Tuning a nanobody against an ANTAR domain-containing protein

The starting design is a 126-residue nanobody that lies across a helical surface of an ANTAR domain-containing protein from Roseateles chitinivorans. All structures and outcomes here are computed, not measured, and real binding may differ.

Target sequence: MAPTLLQALTTWQEAESHAHRLSLELSAAVAQLDRPKAERMARELQDARNYSAEMLRTTLELLASPEGK

Starting nanobody: DVQLVESGGGLVQAGGSLRVSCAASGRTFSVVLMGWFRQAPGKEREFVAAIAKNGGSTYYADSVKGRFTISRDSAKNTVYLQMNSLKPEDTAVYYCAALGLVEDDSDSDLVAVYYWGQGTQVTVSS

Structure prediction before any mutation:
């Protein structure tokens, strides 16, 4: 079932917040020279950013649609 | 509730640069995303670029990536699109858009709202 504009936009905003929190954890791991944690956080951050971009794309497609959803 | 006014469009030679602006006014605190769409004659409106209010994350359509830069001046509630290395196929009306989230009076409900500007013409001559 296709998401509404509200659902897509709020999902995107949550995804952005999650990615931001992961970026702070990555920075902390790097500063602590914790390589295993830094590598894990970097992978999680990449996945979170990919998800955020996908949710934004969904939001923009709904906005561009003449019918709207 | 929110008004968007574009400016800065015009005629430019291929390979040139142009900056368009979008000023937002009204109850802008609800806006979470601003961006640009464009529509060429006979074509569907397409996404160009967007910038998140918080965090400043930017997003670009593949066709403009590397050539266009979106930026924001939060003090003025203004979004800019710097367009470099312009091509004739960039010719279009450029529309500013804003997406917001507002609470209903009941406090438990969110509503998505969106706003469009009037558009500004960008013409790239060969």
């Amino acid at each position: 079932m296709a998401p509404t504009l509200l659902q897509a936009l709020t999902t995107w905003q949550e995804a952005e917040s999650h990615a931001h929190r992961l970026s702070l954890e990555l920075s902390a791991a790097v500063a602590q020279l914790d390589r295993p944690k830094a590598e894990r956080m970097a992978r999680e951050l990449q996945d979170a950013r990919n998800y955020s971009a996908e949710m934004l794309r969904t939001t923009l497609e709904l906005l561009a649609s003449p019918e709207g959803k | 509730d929110v008004q968007l006014v574009e400016s800065g469009g015009g005629l430019v030679q291929a390979g040139g640069s142009l900056r368009v602006s979008c000023a937002a006014s009204g109850r802008t605190f609800s806006v979470v995303l601003m961006g640009w769409f464009r529509q060429a004659p006979g074509k569907e409106r397409e996404f160009v670029a967007a910038i998140a209010k918080n965090g400043g994350s930017t997003y670009y359509a593949d066709s403009v990536k590397g050539r266009f830069t979106i930026s924001r001046d939060s003090a003025k509630n203004t979004v800019y699109l710097q367009m470099n290395s312009l091509k004739p196929e960039d010719t279009a009306v450029y529309y500013c858009a804003a997406l917001g989230l507002v609470e209903d009076d009941s406090d438990s409900d969110l509503v998505a709202v969106y706003y469009w500007g009037q558009g500004t013409q960008v013409t790239v001559s060969s």

Numbering is sequential along each chain, and residues belong to the nanobody unless marked as the target's. In CDR1, Val32 rests on target Leu9, and Leu33 on target Trp12 and Leu56. In CDR2, Ala52 and Tyr59 meet that tryptophan, while Ser57 and Tyr59 hydrogen-bond to target Glu16. CDR3 covers target Leu5, Leu6, Leu9, Thr10 and Leu63, and framework aromatics cover target Leu60, Leu63 and Ala64.

Is predicted binding lower or higher after p.Ala52Ile/p.Leu101Val? Lower. Ala52 sits against target Trp12, and Leu101 against target Leu9 and Thr10. Isoleucine may crowd the tryptophan, or valine may fall short, but this candidate has no reliable structure to check.

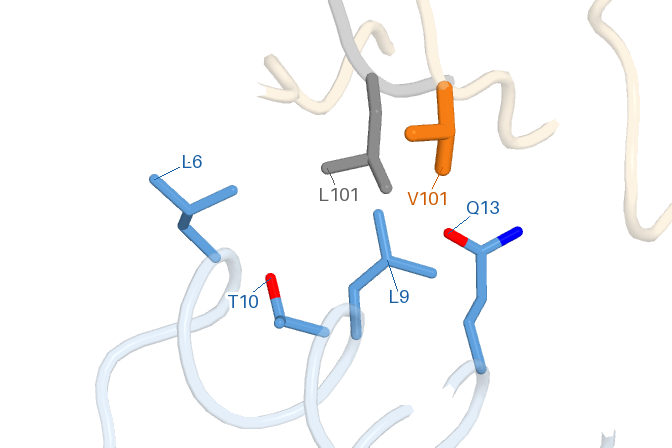
The p.Leu101Val site is shown with the old side chain gray, the new one orange, and target Leu6, Leu9, Thr10 and Gln13 blue. Each close-up shows one of several predicted models, with close polar atoms joined by dashes; the description keeps to bonds found in a majority of the models.

Would you keep p.Ala52Lys/p.Leu101Val or drop it? Drop it; predicted binding suffers. The new contacts are uncertain. Charged lysine may be too long for alanine's place by target Trp12, though the repeated valine could also be responsible.

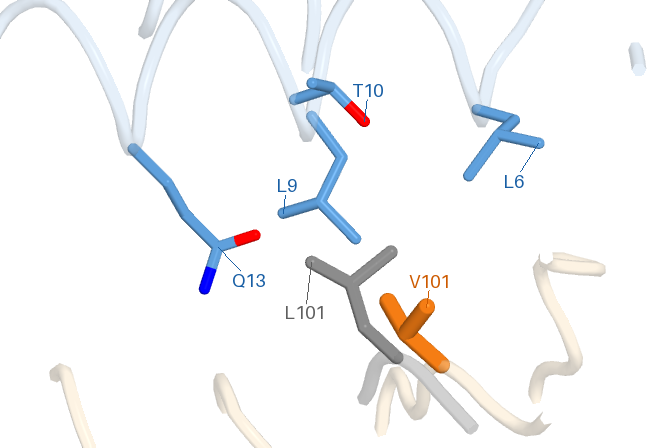
Target Leu9, Thr10 and Gln13 appear around p.Leu101Val.

Is p.Leu33Trp/p.Tyr59Ile/p.Leu99Tyr an upgrade or a downgrade? A predicted downgrade, with no dependable placement on the target. Isoleucine cannot make Tyr59's hydrogen bonds to target Trp12 and Glu16, and the new rings may not fit where leucines did.

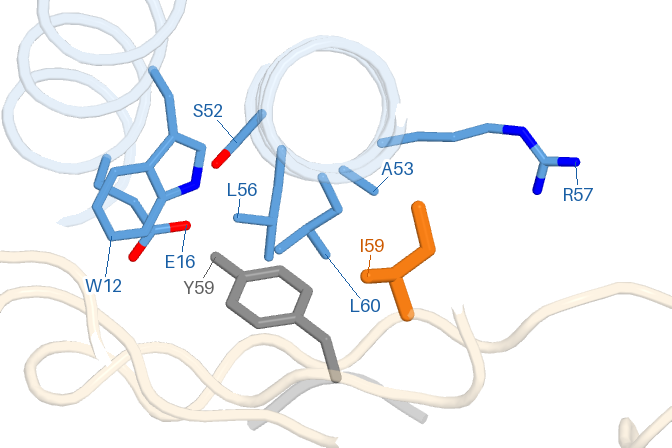
This view shows p.Tyr59Ile with target Trp12, Glu16 and Leu56.

What is the expected outcome of p.Ala52Ile/p.Gly100Met/p.Leu101Ile? Probably diminished binding. Gly100 only grazes target Leu9, so methionine adds bulk and may restrict the loop, while the isoleucines reshape existing contacts. The model is too uncertain to separate these effects.

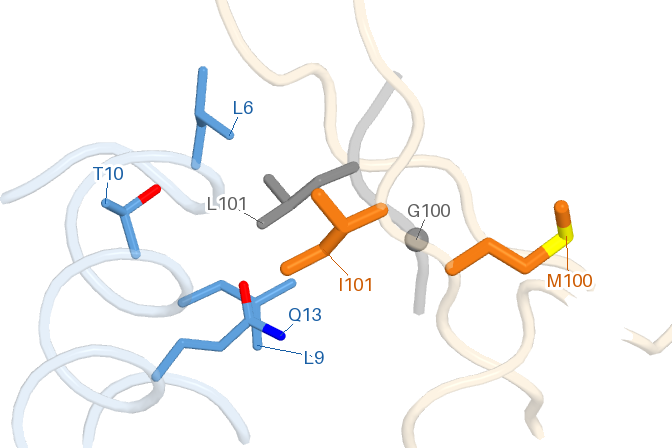
Mutations p.Gly100Met/p.Leu101Ile are drawn with target Leu6, Leu9 and Thr10.

In which direction, if any, does p.Val32His/p.Ala52Phe/p.Leu101Ile move binding? Downward, by prediction. No trustworthy arrangement emerges, but polar histidine may suit target Leu9 less than valine does, and phenylalanine may crowd target Trp12.

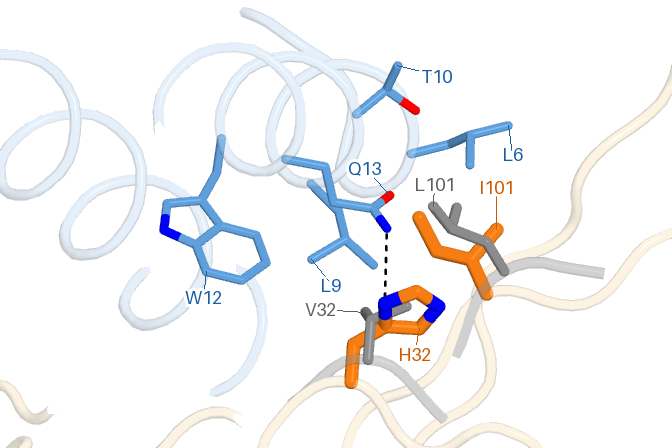
Target Leu9, Thr10 and Trp12 accompany p.Val32His/p.Leu101Ile.

Is p.Val32Thr/p.Leu99Tyr expected to increase affinity? No; a decrease is expected. Leu99 lies against target Leu9 and Leu63, a greasy spot that may not accept a larger, hydroxyl-tipped ring. The geometry is unresolved, and threonine may contribute.

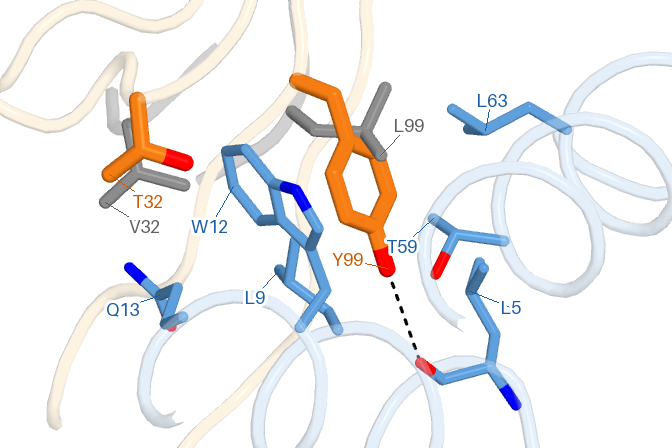
The close-up shows p.Val32Thr/p.Leu99Tyr with target Leu9, Trp12 and Leu63.

Is modelled binding lower or higher after p.Ser57Arg/p.Ala112Leu/p.Tyr114Phe? Lower. Arginine could in principle pair with target Glu16, but it is much longer than serine, and leucine may overfill Ala112's place against target Leu5 and Leu6. Without a settled structure, both ideas are guesses.

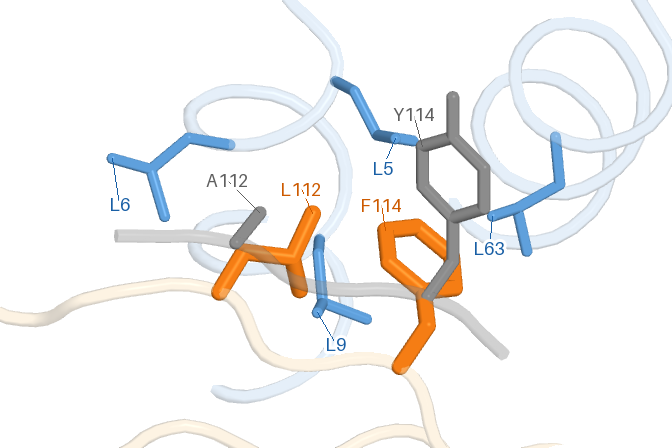
Target Leu5, Leu6 and Leu63 are drawn beside p.Ala112Leu/p.Tyr114Phe.

Would you keep p.Gly55Ser/p.Ser57Asn/p.Tyr59Gln or drop it? Keep it; predicted binding improves, and it replaces the starting design as the current lead. Where glycine had no lasting contact, Ser55 hydrogen-bonds to target Glu16, and Asn57 preserves the bond from position 57. Gln59 gives up target Trp12 and Glu16, bonds to the backbone of target Ala53, and lies on target Leu56 and Leu60.

Nearby, Leu33 and Ala50 take over from Phe37 on target Leu60, and Leu99 leaves target Leu63. A better-matched polar network plausibly explains the gain, though no single mutation can be credited.

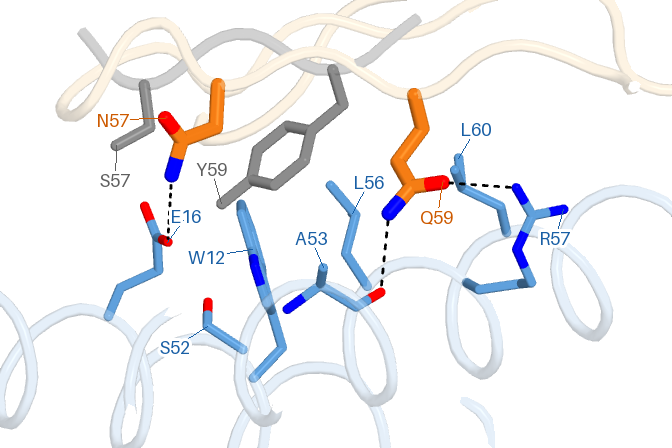
Mutations p.Ser57Asn/p.Tyr59Gln appear with target Glu16, Ala53, Leu56 and Leu60.

Is p.Ala52Tyr/p.Ala97Arg/p.Leu101Ile an upgrade or a downgrade? A large predicted downgrade. Tyrosine adds bulk beside target Trp12, and arginine puts charge where Ala97 just brushes target Leu63. Either might disrupt the fit, as might isoleucine beside target Leu9, but the complex cannot be modelled reliably.

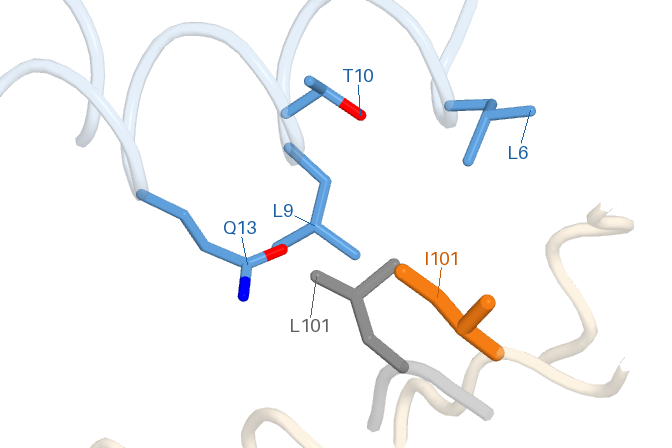
The p.Leu101Ile site is shown with target Leu6, Leu9 and Thr10.

What is the expected outcome of p.Gln59Glu/p.Ala97Tyr? Probably diminished binding. Glu59 gains a salt bridge to target Arg57, and Tyr97 settles on target Leu63. However, the backbone bond to target Ala53 disappears, and positions 33 and 59 lose target Leu60. Glutamate lacks glutamine's hydrogen-bond donor, and the new contacts apparently do not compensate.

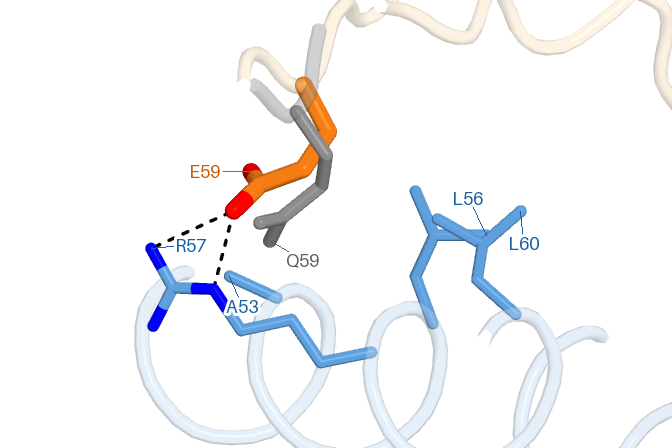
Target Ala53, Leu56, Arg57 and Leu60 surround p.Gln59Glu.

In which direction, if any, does p.Val32Thr/p.Leu99Val move binding? Neither; predicted binding is about the same, so the current lead stays. Thr32 loses target Trp12 but hydrogen-bonds to target Gln13, while Val99 keeps target Leu9 and trades target Leu5 for Leu63. Leu33 leaves target Leu60, and Trp116 leaves target Leu63. Gains and losses seem to cancel.

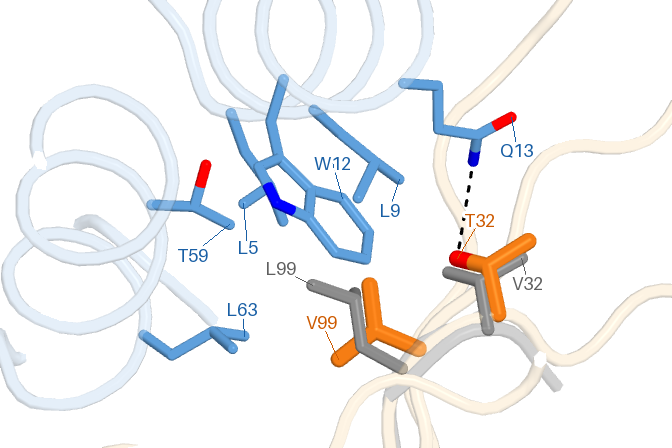
This view shows p.Val32Thr/p.Leu99Val with target Leu9, Gln13 and Leu63.

Is p.Leu33Ile/p.Tyr114Asp expected to increase affinity? Yes, a large increase is expected, making this the current lead. Ile33 holds target Trp12 and Leu56 but releases target Leu60. Asp114 stays on target Leu63, leaves target Leu5, and forms a salt bridge with target Lys69, which tyrosine merely leaned on. Charge pairing and a better fit of the branched isoleucine are both possible causes.

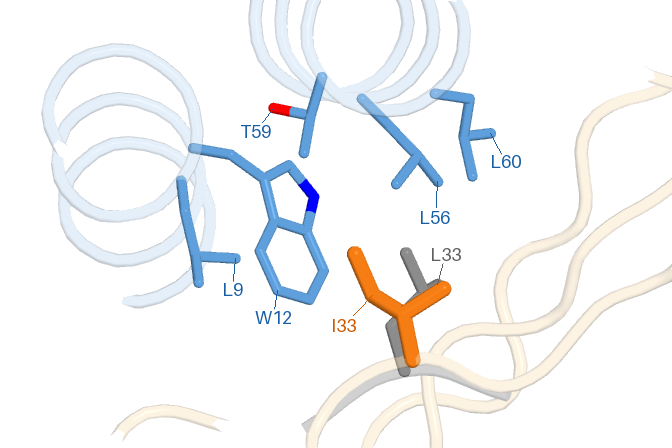
Target Trp12, Leu56 and Leu60 are drawn around p.Leu33Ile.

Is predicted binding lower or higher after p.Ser30Asn/p.Val32Pro? Lower. Position 30 makes no stable contact either way. Pro32 keeps target Trp12 but loses target Leu9, and its rigid ring may also constrain CDR1.

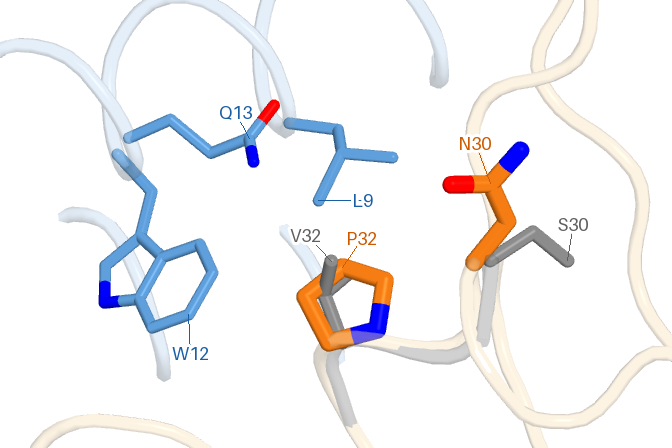
Mutations p.Ser30Asn/p.Val32Pro appear with target Leu9, Trp12 and Gln13.

Would you keep p.Val32Asn/p.Gln59Tyr or drop it? Drop it; modelled binding suffers. Polar Asn32 loses target Leu9 and only skims target Trp12 and Gln13. Tyr59 touches target Ala53 and Leu56 but forfeits the backbone bond and target Leu60, and Asn57 lets go of target Glu16. A new bond from Arg45 to the backbone of target Leu63 seems insufficient in return.

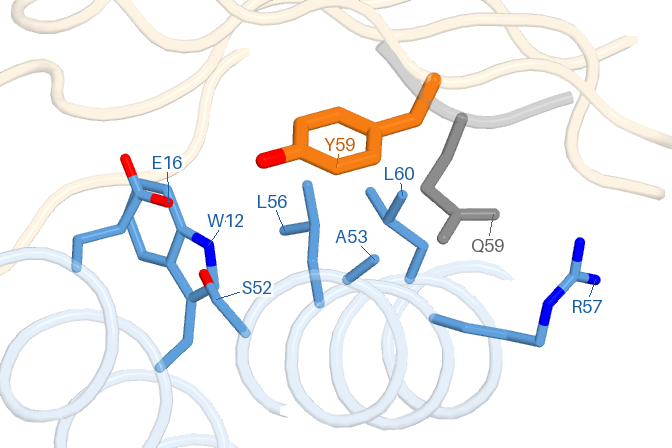
The p.Gln59Tyr site is shown with target Glu16, Ala53 and Leu56.

Is p.Val31Ile/p.Gln59Tyr/p.Asp109Glu an upgrade or a downgrade? A predicted downgrade. Positions 31 and 109 make no steady contact before or after. Arg45 gains the same bond, while Tyr59 again loses target Leu60 and the bond to target Ala53, making tyrosine the likeliest cause.

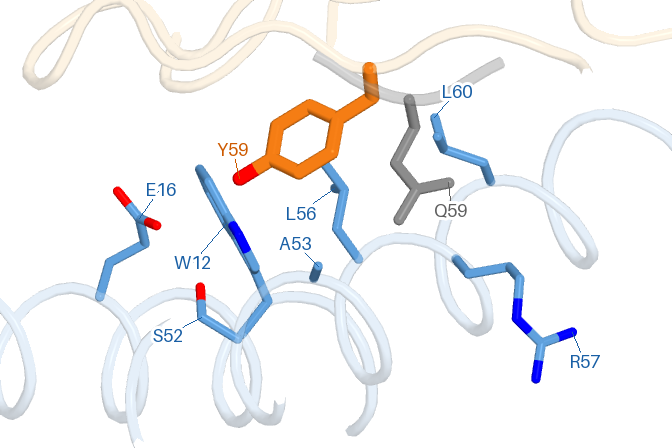
Target Ala53, Leu56 and Leu60 accompany p.Gln59Tyr.

What is the expected outcome of p.Val32Asn/p.Gln59Tyr/p.Glu103Arg? Probably diminished binding. Asn32 barely reaches valine's former partners, Tyr59 retains only target Leu56, and position 103 stays off the interface. Asn57 also loses target Glu16, and Leu101 loses target Gln13, suggesting a generally looser fit.

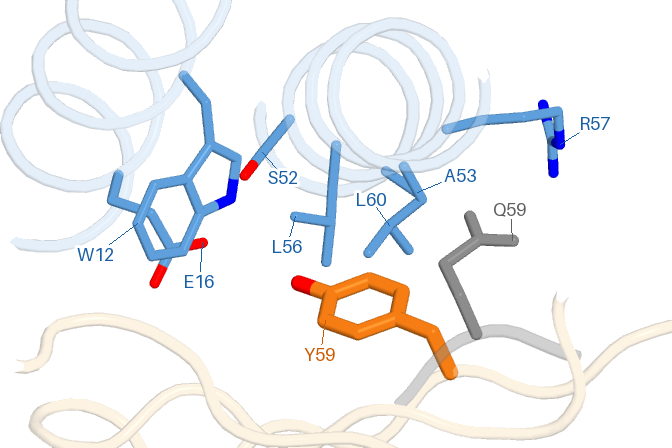
The close-up shows p.Gln59Tyr with target Trp12, Glu16 and Leu56.

In which direction, if any, does p.Val32Leu/p.Val102Ala move binding? Upward: predicted binding improves, and this becomes the current lead. Leu32 keeps target Leu9 and leaves target Trp12, while position 102 has no regular partner in either form. Phe37 regains target Leu60, and Leu101 loses target Gln13. Leucine may nest better against leucine, though the contacts do not clearly explain the gain.

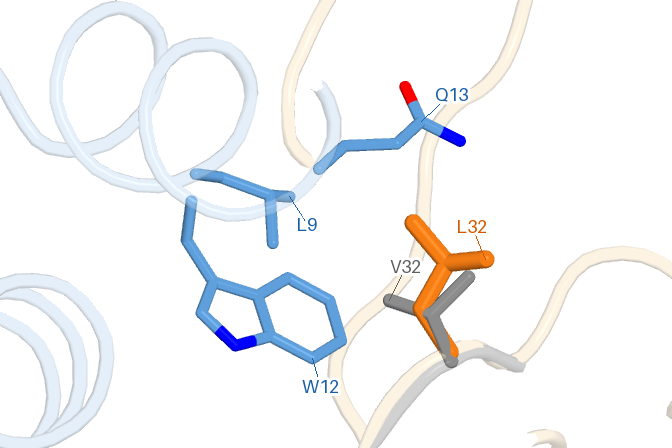
Target Leu9, Trp12 and Gln13 are drawn beside p.Val32Leu.

Is p.Val31Ile/p.Ala50Gly/p.Asp114Glu expected to increase affinity? Yes, an increase is expected, and the mutations are kept. In the current lead, Asp114 contacts only target Leu63, without its earlier salt bridge; the longer Glu114 also reaches target Leu5. Gly50 and Gln59 withdraw from target Leu60 as Ile33 meets it, and Phe47 gains target Glu61. Position 31 still has no steady contact. Longer reach at 114 or extra room at 50 may let the surfaces settle together.

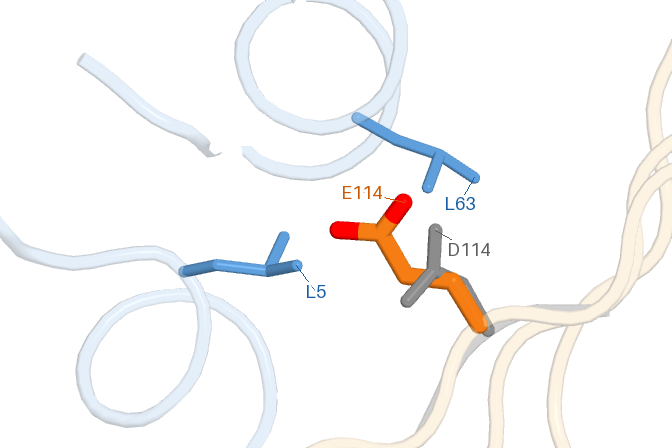
Mutation p.Asp114Glu appears with target Leu5 and Leu63.

This candidate is the best overall, with a confidently modelled interface and far better predicted binding than the start. It carries p.Val31Ile/p.Val32Leu/p.Leu33Ile/p.Ala50Gly/p.Gly55Ser/p.Ser57Asn/p.Tyr59Gln/p.Val102Ala/p.Tyr114Glu.

Final nanobody: DVQLVESGGGLVQAGGSLRVSCAASGRTFSILIMGWFRQAPGKEREFVAGIAKNSGNTQYADSVKGRFTISRDSAKNTVYLQMNSLKPEDTAVYYCAALGLAEDDSDSDLVAVEYWGQGTQVTVSS

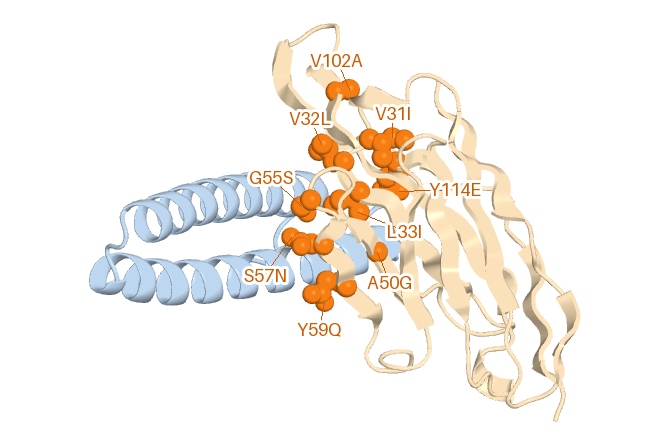
The whole complex shows the target in pale blue and the nanobody in pale orange, with side chains changed from the start as orange spheres.

For this target, the predictions favor aliphatic side chains over its leucine-rich face: Leu32, Leu99 and Leu101 around target Leu9, Ile33 on target Trp12, Leu56 and Leu60, and small alanines at 52 and 112. Framework Phe37, Phe47 and Trp116 cover the patch around target Leu60 and Leu63.

They also favor an acidic residue at 114 and neutral polar groups in CDR2, with Ser55 and Asn57 bonding to target Glu16. In the final model, Gln59 bonds to target Arg57, which also engages Asp62 and the backbone of Tyr60.

The predictions argue against large residues at 52, tyrosine at 99, valine or isoleucine at 101, asparagine or proline at 32, and tyrosine or glutamate in place of Gln59. Each was tried alongside other mutations, so these cautions remain inferences.